# Fitting a minibinder to an SCP domain

A tryptophan stood out at this binding site, offering both a broad ring to lean on and a backbone to pair with. It belonged to our target, an SCP domain-containing protein from Rhodobacterales.

Target sequence: MRNLLILAVLALAACQPTPPPAPTISMTQAATPSSSMAALINQQRAANGLGPITEDARLSNASRRHAQDMVANDYFSHRGLNGSDLSSRARAAGYTCVAAENIAWGQRTEADVMTAWMNSPGHRRNILLRDAQQFGIGRFDNHWVMLLGRGC

Starting minibinder, 90 residues long: MSFPPPPLSLTVDRGGLRLSFRMSPGSSSSSSSSDDEDLEEALEYILEAARRMEEHGELSDEEIRRLRRAYKKLSKKYGDDVELMLEMIE

Modelled complex:
């Protein structure tokens, strides 16, 4: 019935040496922004030839409020129960040029959610938006919201 | 008996949703029947959700709520030995 799950685990039978890359070239940027998510995002963007982006408190406030609303009201959607979307929530926080939103629940750390999003083609595309200049991150009860913005 | 069972895992990525589940079998090898019942119920919800994602590319709000409730139960009982995650893009 459900042998696919077992087969995926056993795929490691061929002893294949996977040397981890040691790519710490641009990570000597001391004084990277105070948020560890900023360091994680910018590590991925640099690895893909993109410039760094910065955390914006307005986007992070909007992100945190949406995560809190989803937990408090037992739902999971880009559409708020009041009909809000990423644009209206960002505008309410004073930011008008939002471009994208990633949401998730279940991951316990920033590193875990970044890994999960980078392994998903659509979420990865949002994080790697070439014209993004700012982001926001919010977490509440292992619910995660990230907004990407173009700078306003 | 001398061979431990492999971990259970599942990932479905369709329609802008990604569902991920993983369980290490070592945490429940002591044959606790009440733990088995909660896990079995959660697995039914997870497998049903995966099938509907494969067929329809989406989940209903009720299906998502069932998954979140299963996550809370399993996370409280098994900690890091069970991972259940849902992601959505826009």
């Amino acid at each position: 019935m459900r042998n696919l799950l077992i087969l995926a685990v056993l795929a490691l039978a061929a002893c294949q040496p996977t040397p981890p890359p040691a790519p710490t070239i641009s990570m000597t940027q001391a004084a990277t922004p105070s948020s560890s998510m900023a360091a994680l995002i910018n590590q991925q963007r640099a690895a893909n030839g993109l410039g760094p982006i910065t955390e914006d408190a307005r986007l992070s406030n909007a992100s945190r409020r949406h995560a809190q609303d989803m937990v408090a009201n037992d739902y999971f959607s880009h559409r708020g129960l009041n009909g809000s979307d990423l644009s209206s929530r960002a505008r309410a926080a004073g930011y008008t040029c939002v471009a994208a939103e990633n949401i998730a629940w279940g991951q316990r750390t920033e590193a875990d959610v970044m890994t999960a999003w980078m392994n998903s083609p659509g979420h990865r595309r949002n994080i790697l938006l070439r014209d993004a200049q700012q982001f926001g991150i919010g977490r509440f009860d292992n619910h995660w919201v990230m907004l990407l913005g173009r700078g306003c | 008996m001398s061979f431990p069972p492999p971990p259970l895992s599942l990932t479905v990525d369709r329609g802008g949703l990604r569902l991920s589940f993983r369980m290490s079998p070592g945490s429940s090898s002591s044959s606790s029947s009440s733990d088995d019942e909660d896990l079995e119920e959660a697995l039914e919800y997870i497998l049903e959700a995966a099938r509907r994602m494969e067929e329809h590319g989406e989940l209903s709000d009720e299906e998502i709520r069932r998954l979140r409730r299963a996550y809370k139960k399993l996370s409280k009982k098994y900690g890091d030995d069970v991972e259940l995650m849902l992601e959505m893009i826009e």

Every structure and outcome here was a computational prediction, with nothing measured at the bench.

That tryptophan was Trp105. The binder's third strand, residues 84 to 90, paired with the target's backbone at Trp105, Ile103 and Glu101, while its second helix lay across target Asp74, Tyr75, Phe76 and Trp105. Each variant was made from the best design so far, the working design, and compared with it. All swaps were in the binder.

## Variant 1

With Met85 to Glu and Ile89 to Ser, the design was predicted to bind better. Both strand positions kept their target partners: Gly106 and Gln107 for residue 85, and His78, Gly122 and His123 for residue 89. Elsewhere some packing was lost, but binder Glu90 no longer sat close to the like charge of target Glu101. Reduced repulsion may have helped, though neither swap could be credited alone. Both entered the working design.

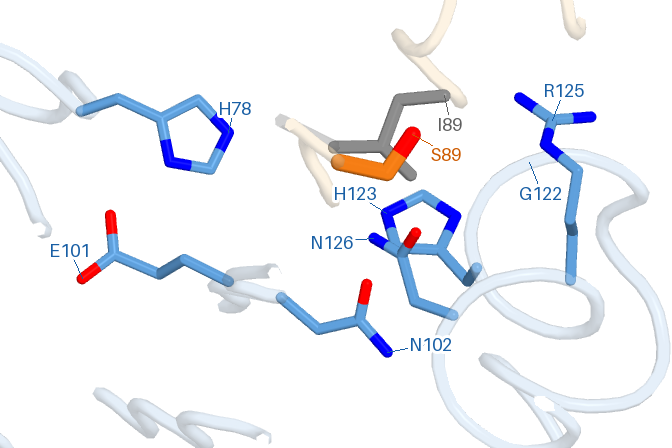
Ile89 to Ser, with the old side chain in gray, the new in orange, and target residues including His78, Gly122 and His123 in blue. Dashes in these pictures mark polar contacts in a single prediction; the text counts only contacts that most of the models share.

## Variant 2

Leu86 to Ile and Met88 to Glu left the modelled interaction about the same. Ile86 still rested against target Phe76 and Trp105, as suited another hydrophobic side chain. Glu88 kept its backbone hydrogen bonds but lost methionine's contact with Phe76. A new salt bridge from binder Arg69 to target Asp74 perhaps compensated. Neither swap was kept.

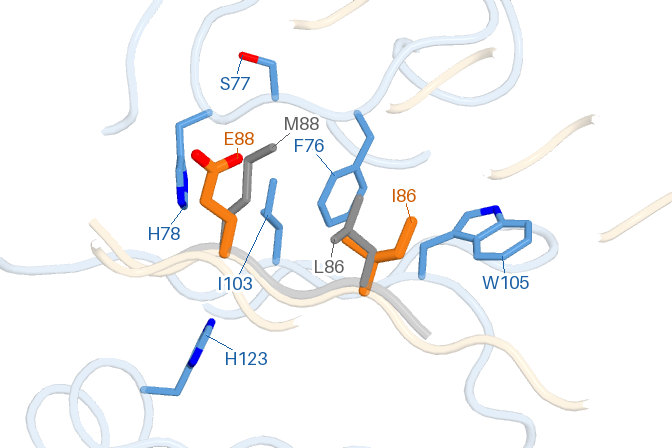
Leu86 to Ile and Met88 to Glu beside target Phe76, His78, Ile103 and Trp105.

## Variant 3

Gly79 to His, in a loop, and Met88 to Ile gave a variant expected to be a far weaker binder. It could not be placed reliably on the target, so only the old contacts offered clues. Gly79 had no lasting partner, whereas Met88 nestled among target Phe76, His78 and Ile103. Isoleucine, branching close to the backbone, may have fitted there less well than flexible methionine or glutamate, although the histidine could also have mattered. Both swaps were dropped.

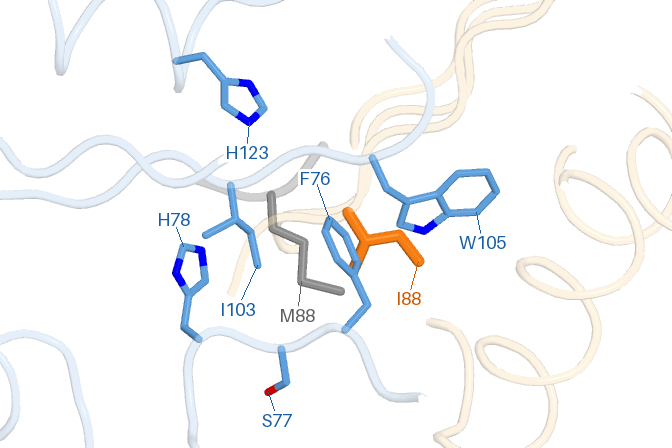
Met88 to Ile, overlaid on the earlier design's pose, near target Phe76, His78 and Ile103.

## Variant 4

Leu86 to Lys with Glu90 to Asp was predicted to weaken binding sharply. Again, no dependable arrangement of the complex emerged. Binder Leu86 had covered the rings of target Phe76 and Trp105, and burying a charge there would plausibly have been costly. The shorter acid at the binder's tip, beside target His78, was a milder change but was not tested separately. The working design stood.

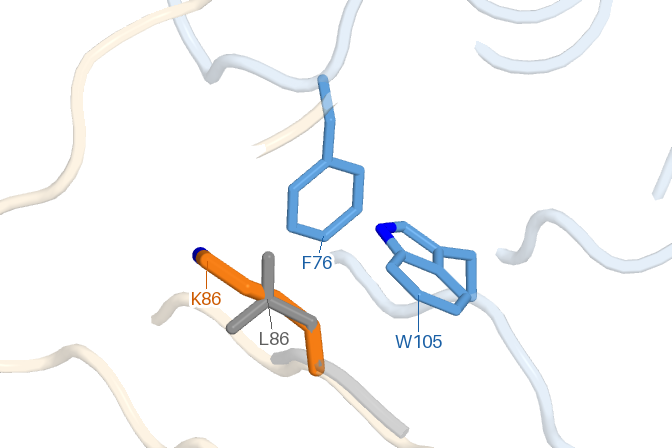
Leu86 to Lys, placed on the earlier design's pose, against target Phe76 and Trp105.

## Variant 5

After Asp13 to Asn and Glu90 to Ser, predicted binding was essentially unchanged. On the first strand, Asn13 lost the aspartate's hydrogen bond to target Ser120 and only grazed that region. Ser90 no longer reached the target's own Leu86, yet kept its backbone bonds to target His78, Glu101 and Asn126. This suggested that the tip relied mostly on its main chain. The swaps were not carried forward.

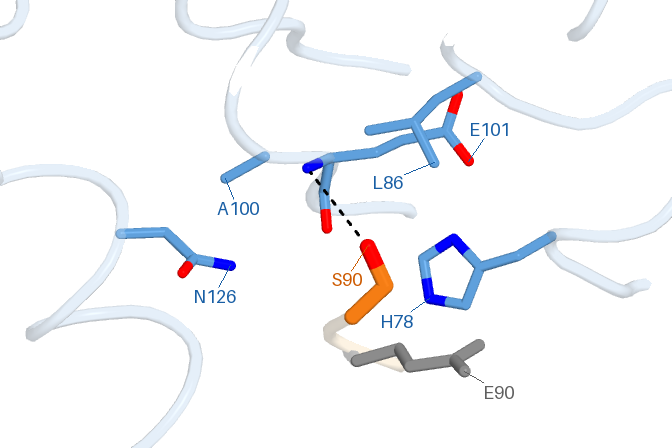
Glu90 to Ser among target His78, Leu86, Glu101 and Asn126.

## Variant 6

Arg68 to Asp and Glu90 to Asn made the modelled interaction much weaker. From the helix, Arg68 had formed a salt bridge with target Asp74. Aspartate still touched target Trp105, but now set one negative charge beside another. Asn90 preserved the tip's backbone bonds, just as serine had, so the charge reversal was the likelier cause. Both were discarded.

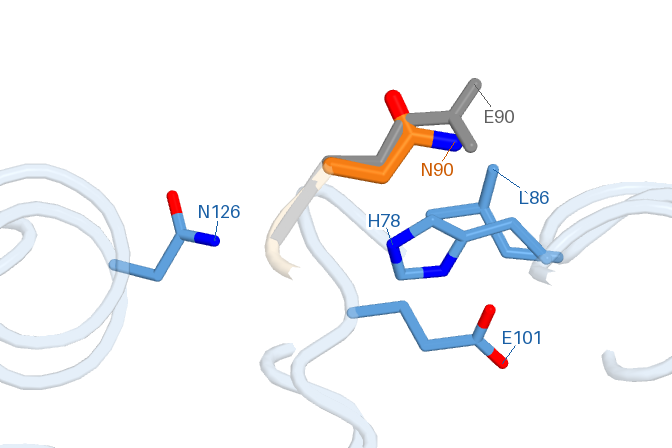
Glu90 to Asn with target His78, Leu86, Glu101 and Asn126.

## Variant 7

The variant carrying Glu87 to His and Glu90 to Val was predicted to bind far worse. Its position on the target was too uncertain to read contacts from. Glu87 had fitted against target Ala104, Trp117 and His123 while hydrogen bonding to Gln107. A rigid ring may have crowded that space, or valine may have disturbed the pairing at the tip. The working design stayed as it was.

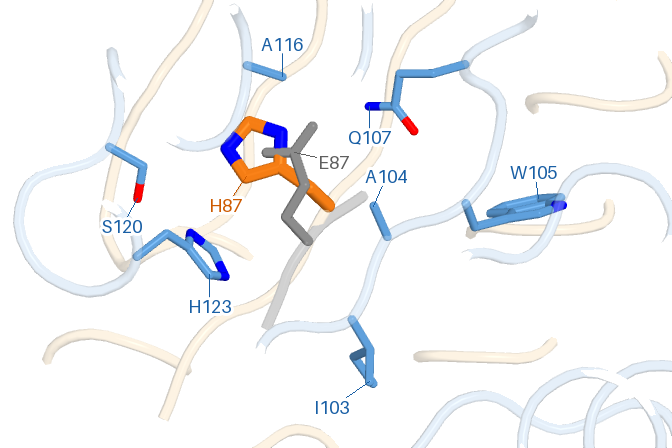
Glu87 to His near target Ala104, Gln107 and His123.

## Variant 8

Arg68 to Tyr and Gly79 to Trp made little difference to expected binding. Tyr68 gave up the salt bridge but lay against target Asp74, Tyr75, Phe76 and Trp105, and hydrogen bonded to His143. Trp79 reached target Arg108 and Asn142. Meanwhile binder Arg69 took up a bridge to Asp74, and binder Leu86 lost touch with Trp105. Gains and losses apparently balanced, and neither swap was adopted.

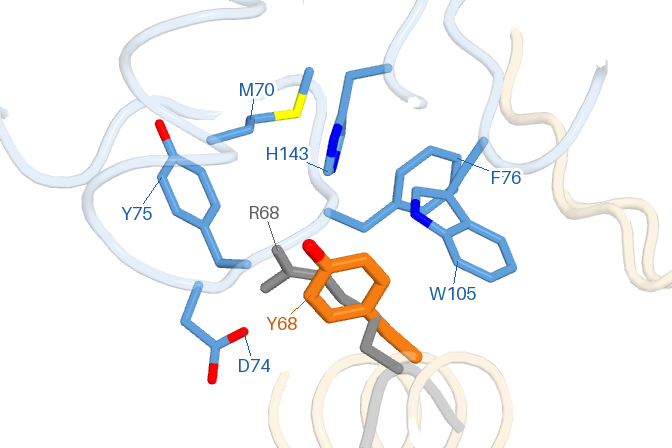
Arg68 to Tyr, with the old binder overlaid on the new pose, beside target Asp74, Tyr75, Trp105 and His143.

## Variant 9

Leu86 to Lys returned, now with Glu90 to Lys, and the result was expected to be a much weaker binder. No trustworthy bound structure was found. With different companions, lysine at binder position 86 had now given the same outcome, supporting the inference that target Phe76 and Trp105 needed a hydrophobic neighbor. What Lys90 itself did remained unclear. Both swaps were set aside.

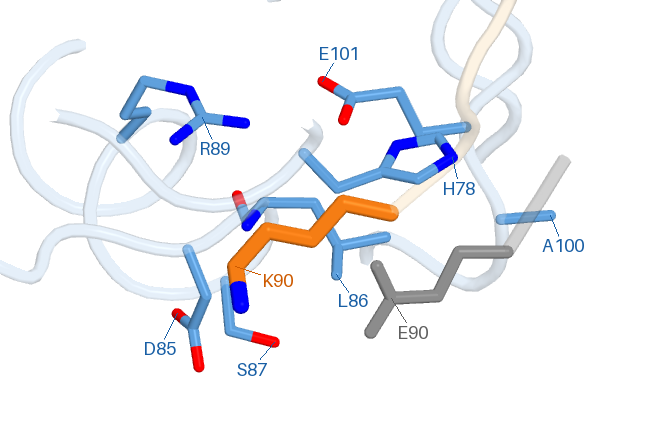
Glu90 to Lys, superimposed on the earlier design's pose, near target His78, Leu86 and Glu101.

## Variant 10

Asp61 to Glu together with Glu87 to Ala was predicted to strengthen binding. On the helix, Asp61 had made no persistent contact. Glutamate, one carbon longer, reached target Tyr75 and hydrogen bonded to the backbone of Phe76.

Ala87 stayed against target Ala104 and His123, giving up contact with Trp117 and a hydrogen bond to Gln107. That glutamine now bonded to the backbone of binder Leu86. Longer reach from the helix, an easier fit for the strand, or both could have explained the gain. The pair joined the working design.

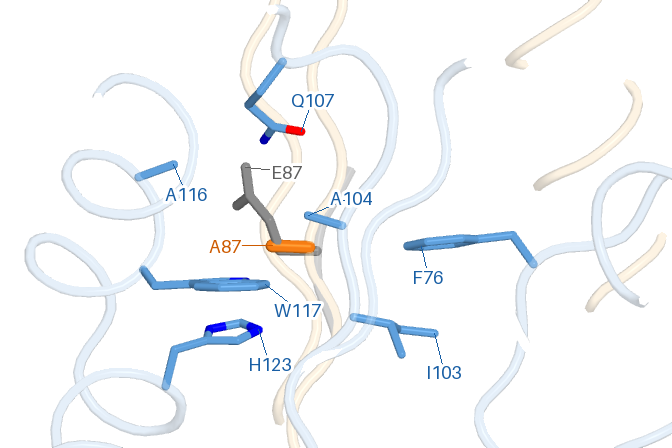
Glu87 to Ala among target Ala104, Gln107, Trp117 and His123.

## Variant 11

With Gly26 to Glu and Glu90 to Gln, the modelled interaction held roughly steady. Loop position 26 had no regular target partner before or after. Gln90 reproduced the glutamate's packing and backbone bonds, suggesting that the tip did not need a charged side chain. Neither swap was retained.

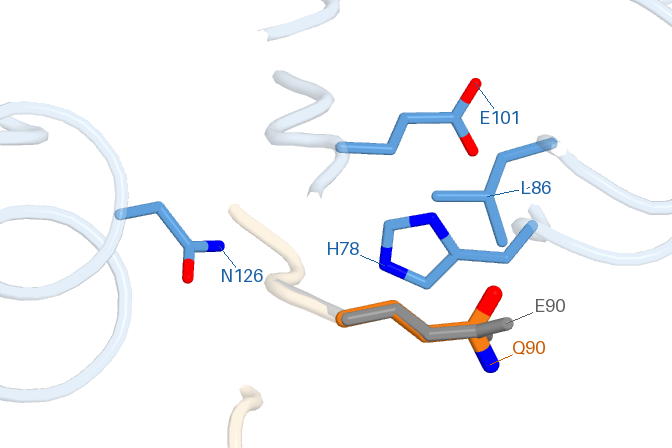
Glu90 to Gln, with the old binder placed on the new pose, beside target His78, Leu86, Glu101 and Asn126.

## Variant 12

Leu84 to Met and Ala87 to Ser produced a design predicted to bind worse. Met84 still met target Trp105, and Ser87 still met target Ala104 and His123. However, the backbone of binder Leu86 lost its bond to target Gln107, as did that of binder Glu90 to target His78. Either swap might have nudged the strand out of its seat, and both were left behind.

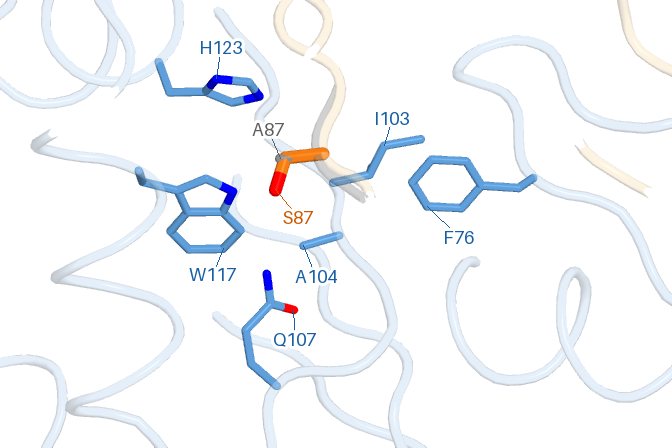
Ala87 to Ser near target Ala104, Gln107 and His123.

## Variant 13

When Gly16 to Arg was combined with Arg68 to Lys, the modelled interaction got weaker. Loop residue 16 merely brushed target His123 in either form. Lys68 kept contact with target Trp105 and gained a hydrogen bond to His143, but lost arginine's hold on Asp74 and Tyr75. Positive charge alone seemed insufficient here, and the flat group shared by arginine and tyrosine may have suited the surface better. An effect of Arg16 could not be excluded. The working design was unchanged.

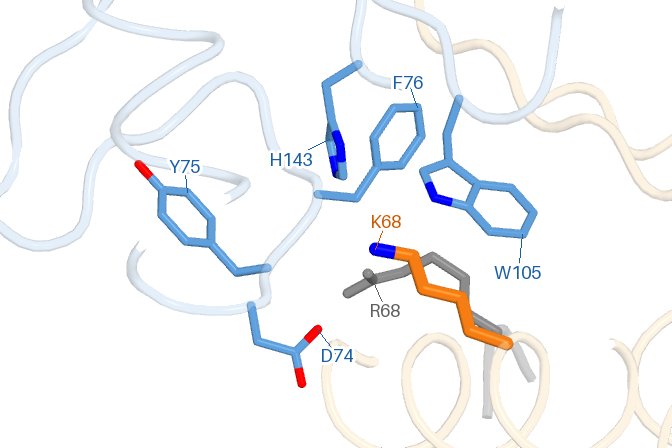
Arg68 to Lys with target Asp74, Tyr75, Trp105 and His143.

## Variant 14

Leu84 to Met, this time with Ser89 to Thr, was predicted to weaken binding. The contacts did not explain why: Met84 remained on target Trp105, and Thr89 even added hydrogen bonds to target Asn102, Gly122 and Asn126. Methionine was the common factor with variant 12, which made it a suspect, though it was never tried alone. Neither swap went forward.

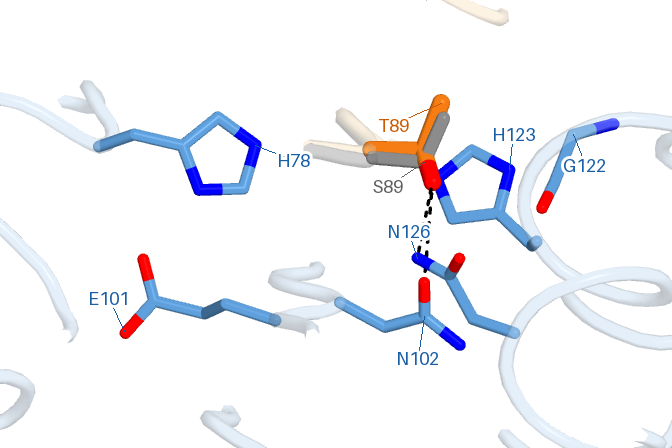
Ser89 to Thr among target Asn102, Gly122, His123 and Asn126.

## Variant 15

A design with Gly16 to Tyr and Glu61 to Phe was expected to bind about equally well. Tyr16 found target Ala116. Phe61 lay against target Tyr75, Ser77 and Leu81, but its ring could not replace the hydrogen bond to Phe76. Binder Asp13 also traded target Ser120 for Gly122 and Arg125. The interface seemed to have rearranged without net benefit, so the working design remained.

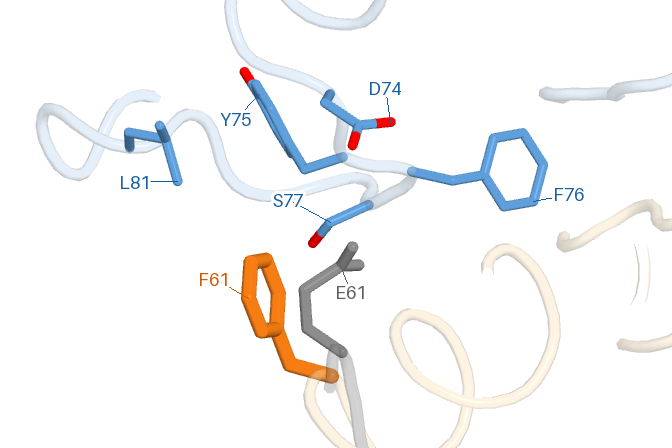
Glu61 to Phe beside target Tyr75, Phe76, Ser77 and Leu81.

## Variant 16

Arg18 to Leu and Lys72 to Tyr brought no clear change in predicted binding. On the second strand, Leu18 exchanged a hydrogen bond to the backbone of target Asn119 for contact with Ala116 and Ser120. On the helix, Lys72 had only skimmed target Trp105, whereas tyrosine hydrogen bonded to target Asp141. These peripheral trades apparently counted for little overall and were not kept.

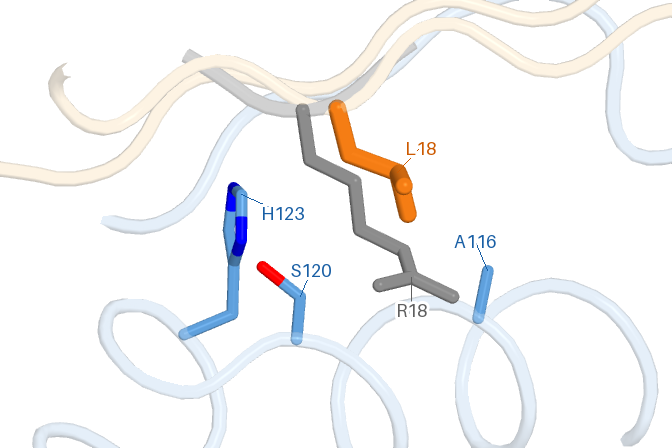
Arg18 to Leu, with the old binder superimposed on the new pose, near target Ala116, Ser120 and His123.

## The final design

The best design was variant 10, carrying Asp61 to Glu, Met85 to Glu, Glu87 to Ala and Ile89 to Ser. It was predicted to bind far better than the start, and its interface was modelled with confidence.

Final sequence: MSFPPPPLSLTVDRGGLRLSFRMSPGSSSSSSSSDDEDLEEALEYILEAARRMEEHGELSEEEIRRLRRAYKKLSKKYGDDVELELAMSE

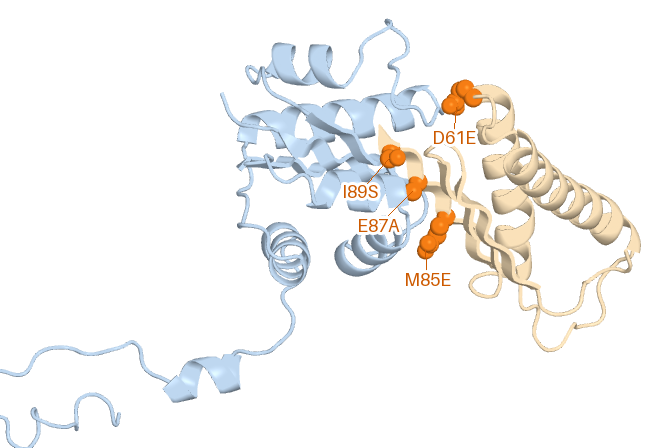
The whole final complex, with the target in pale blue, the binder in pale orange, and side chains that differ from the start as orange spheres.

## What this target wanted

Because swaps came in pairs, each positional preference remained an inference. The predictions favored a binder strand paired with target Glu101, Ile103 and Trp105, with hydrophobic side chains over target Phe76 and Trp105: leucine at binder position 84, leucine or isoleucine at 86, and flexible methionine at 88, where glutamate was also tolerated. Between and beyond them, the favored design had glutamate at 85 and small residues, alanine and serine, at 87 and 89. Position 90 seemed to work through its backbone and accepted serine or glutamine.

On the helix, the predictions favored a side chain at 61 long enough to reach target Tyr75, and a broad one at 68, arginine or tyrosine, spanning target Asp74 and Trp105.

They argued most strongly against lysine at binder position 86, aspartate at 68, isoleucine at 88 and histidine at 87, and more moderately against methionine at 84 and lysine at 68. Extra contacts alone were no assurance of better predicted binding.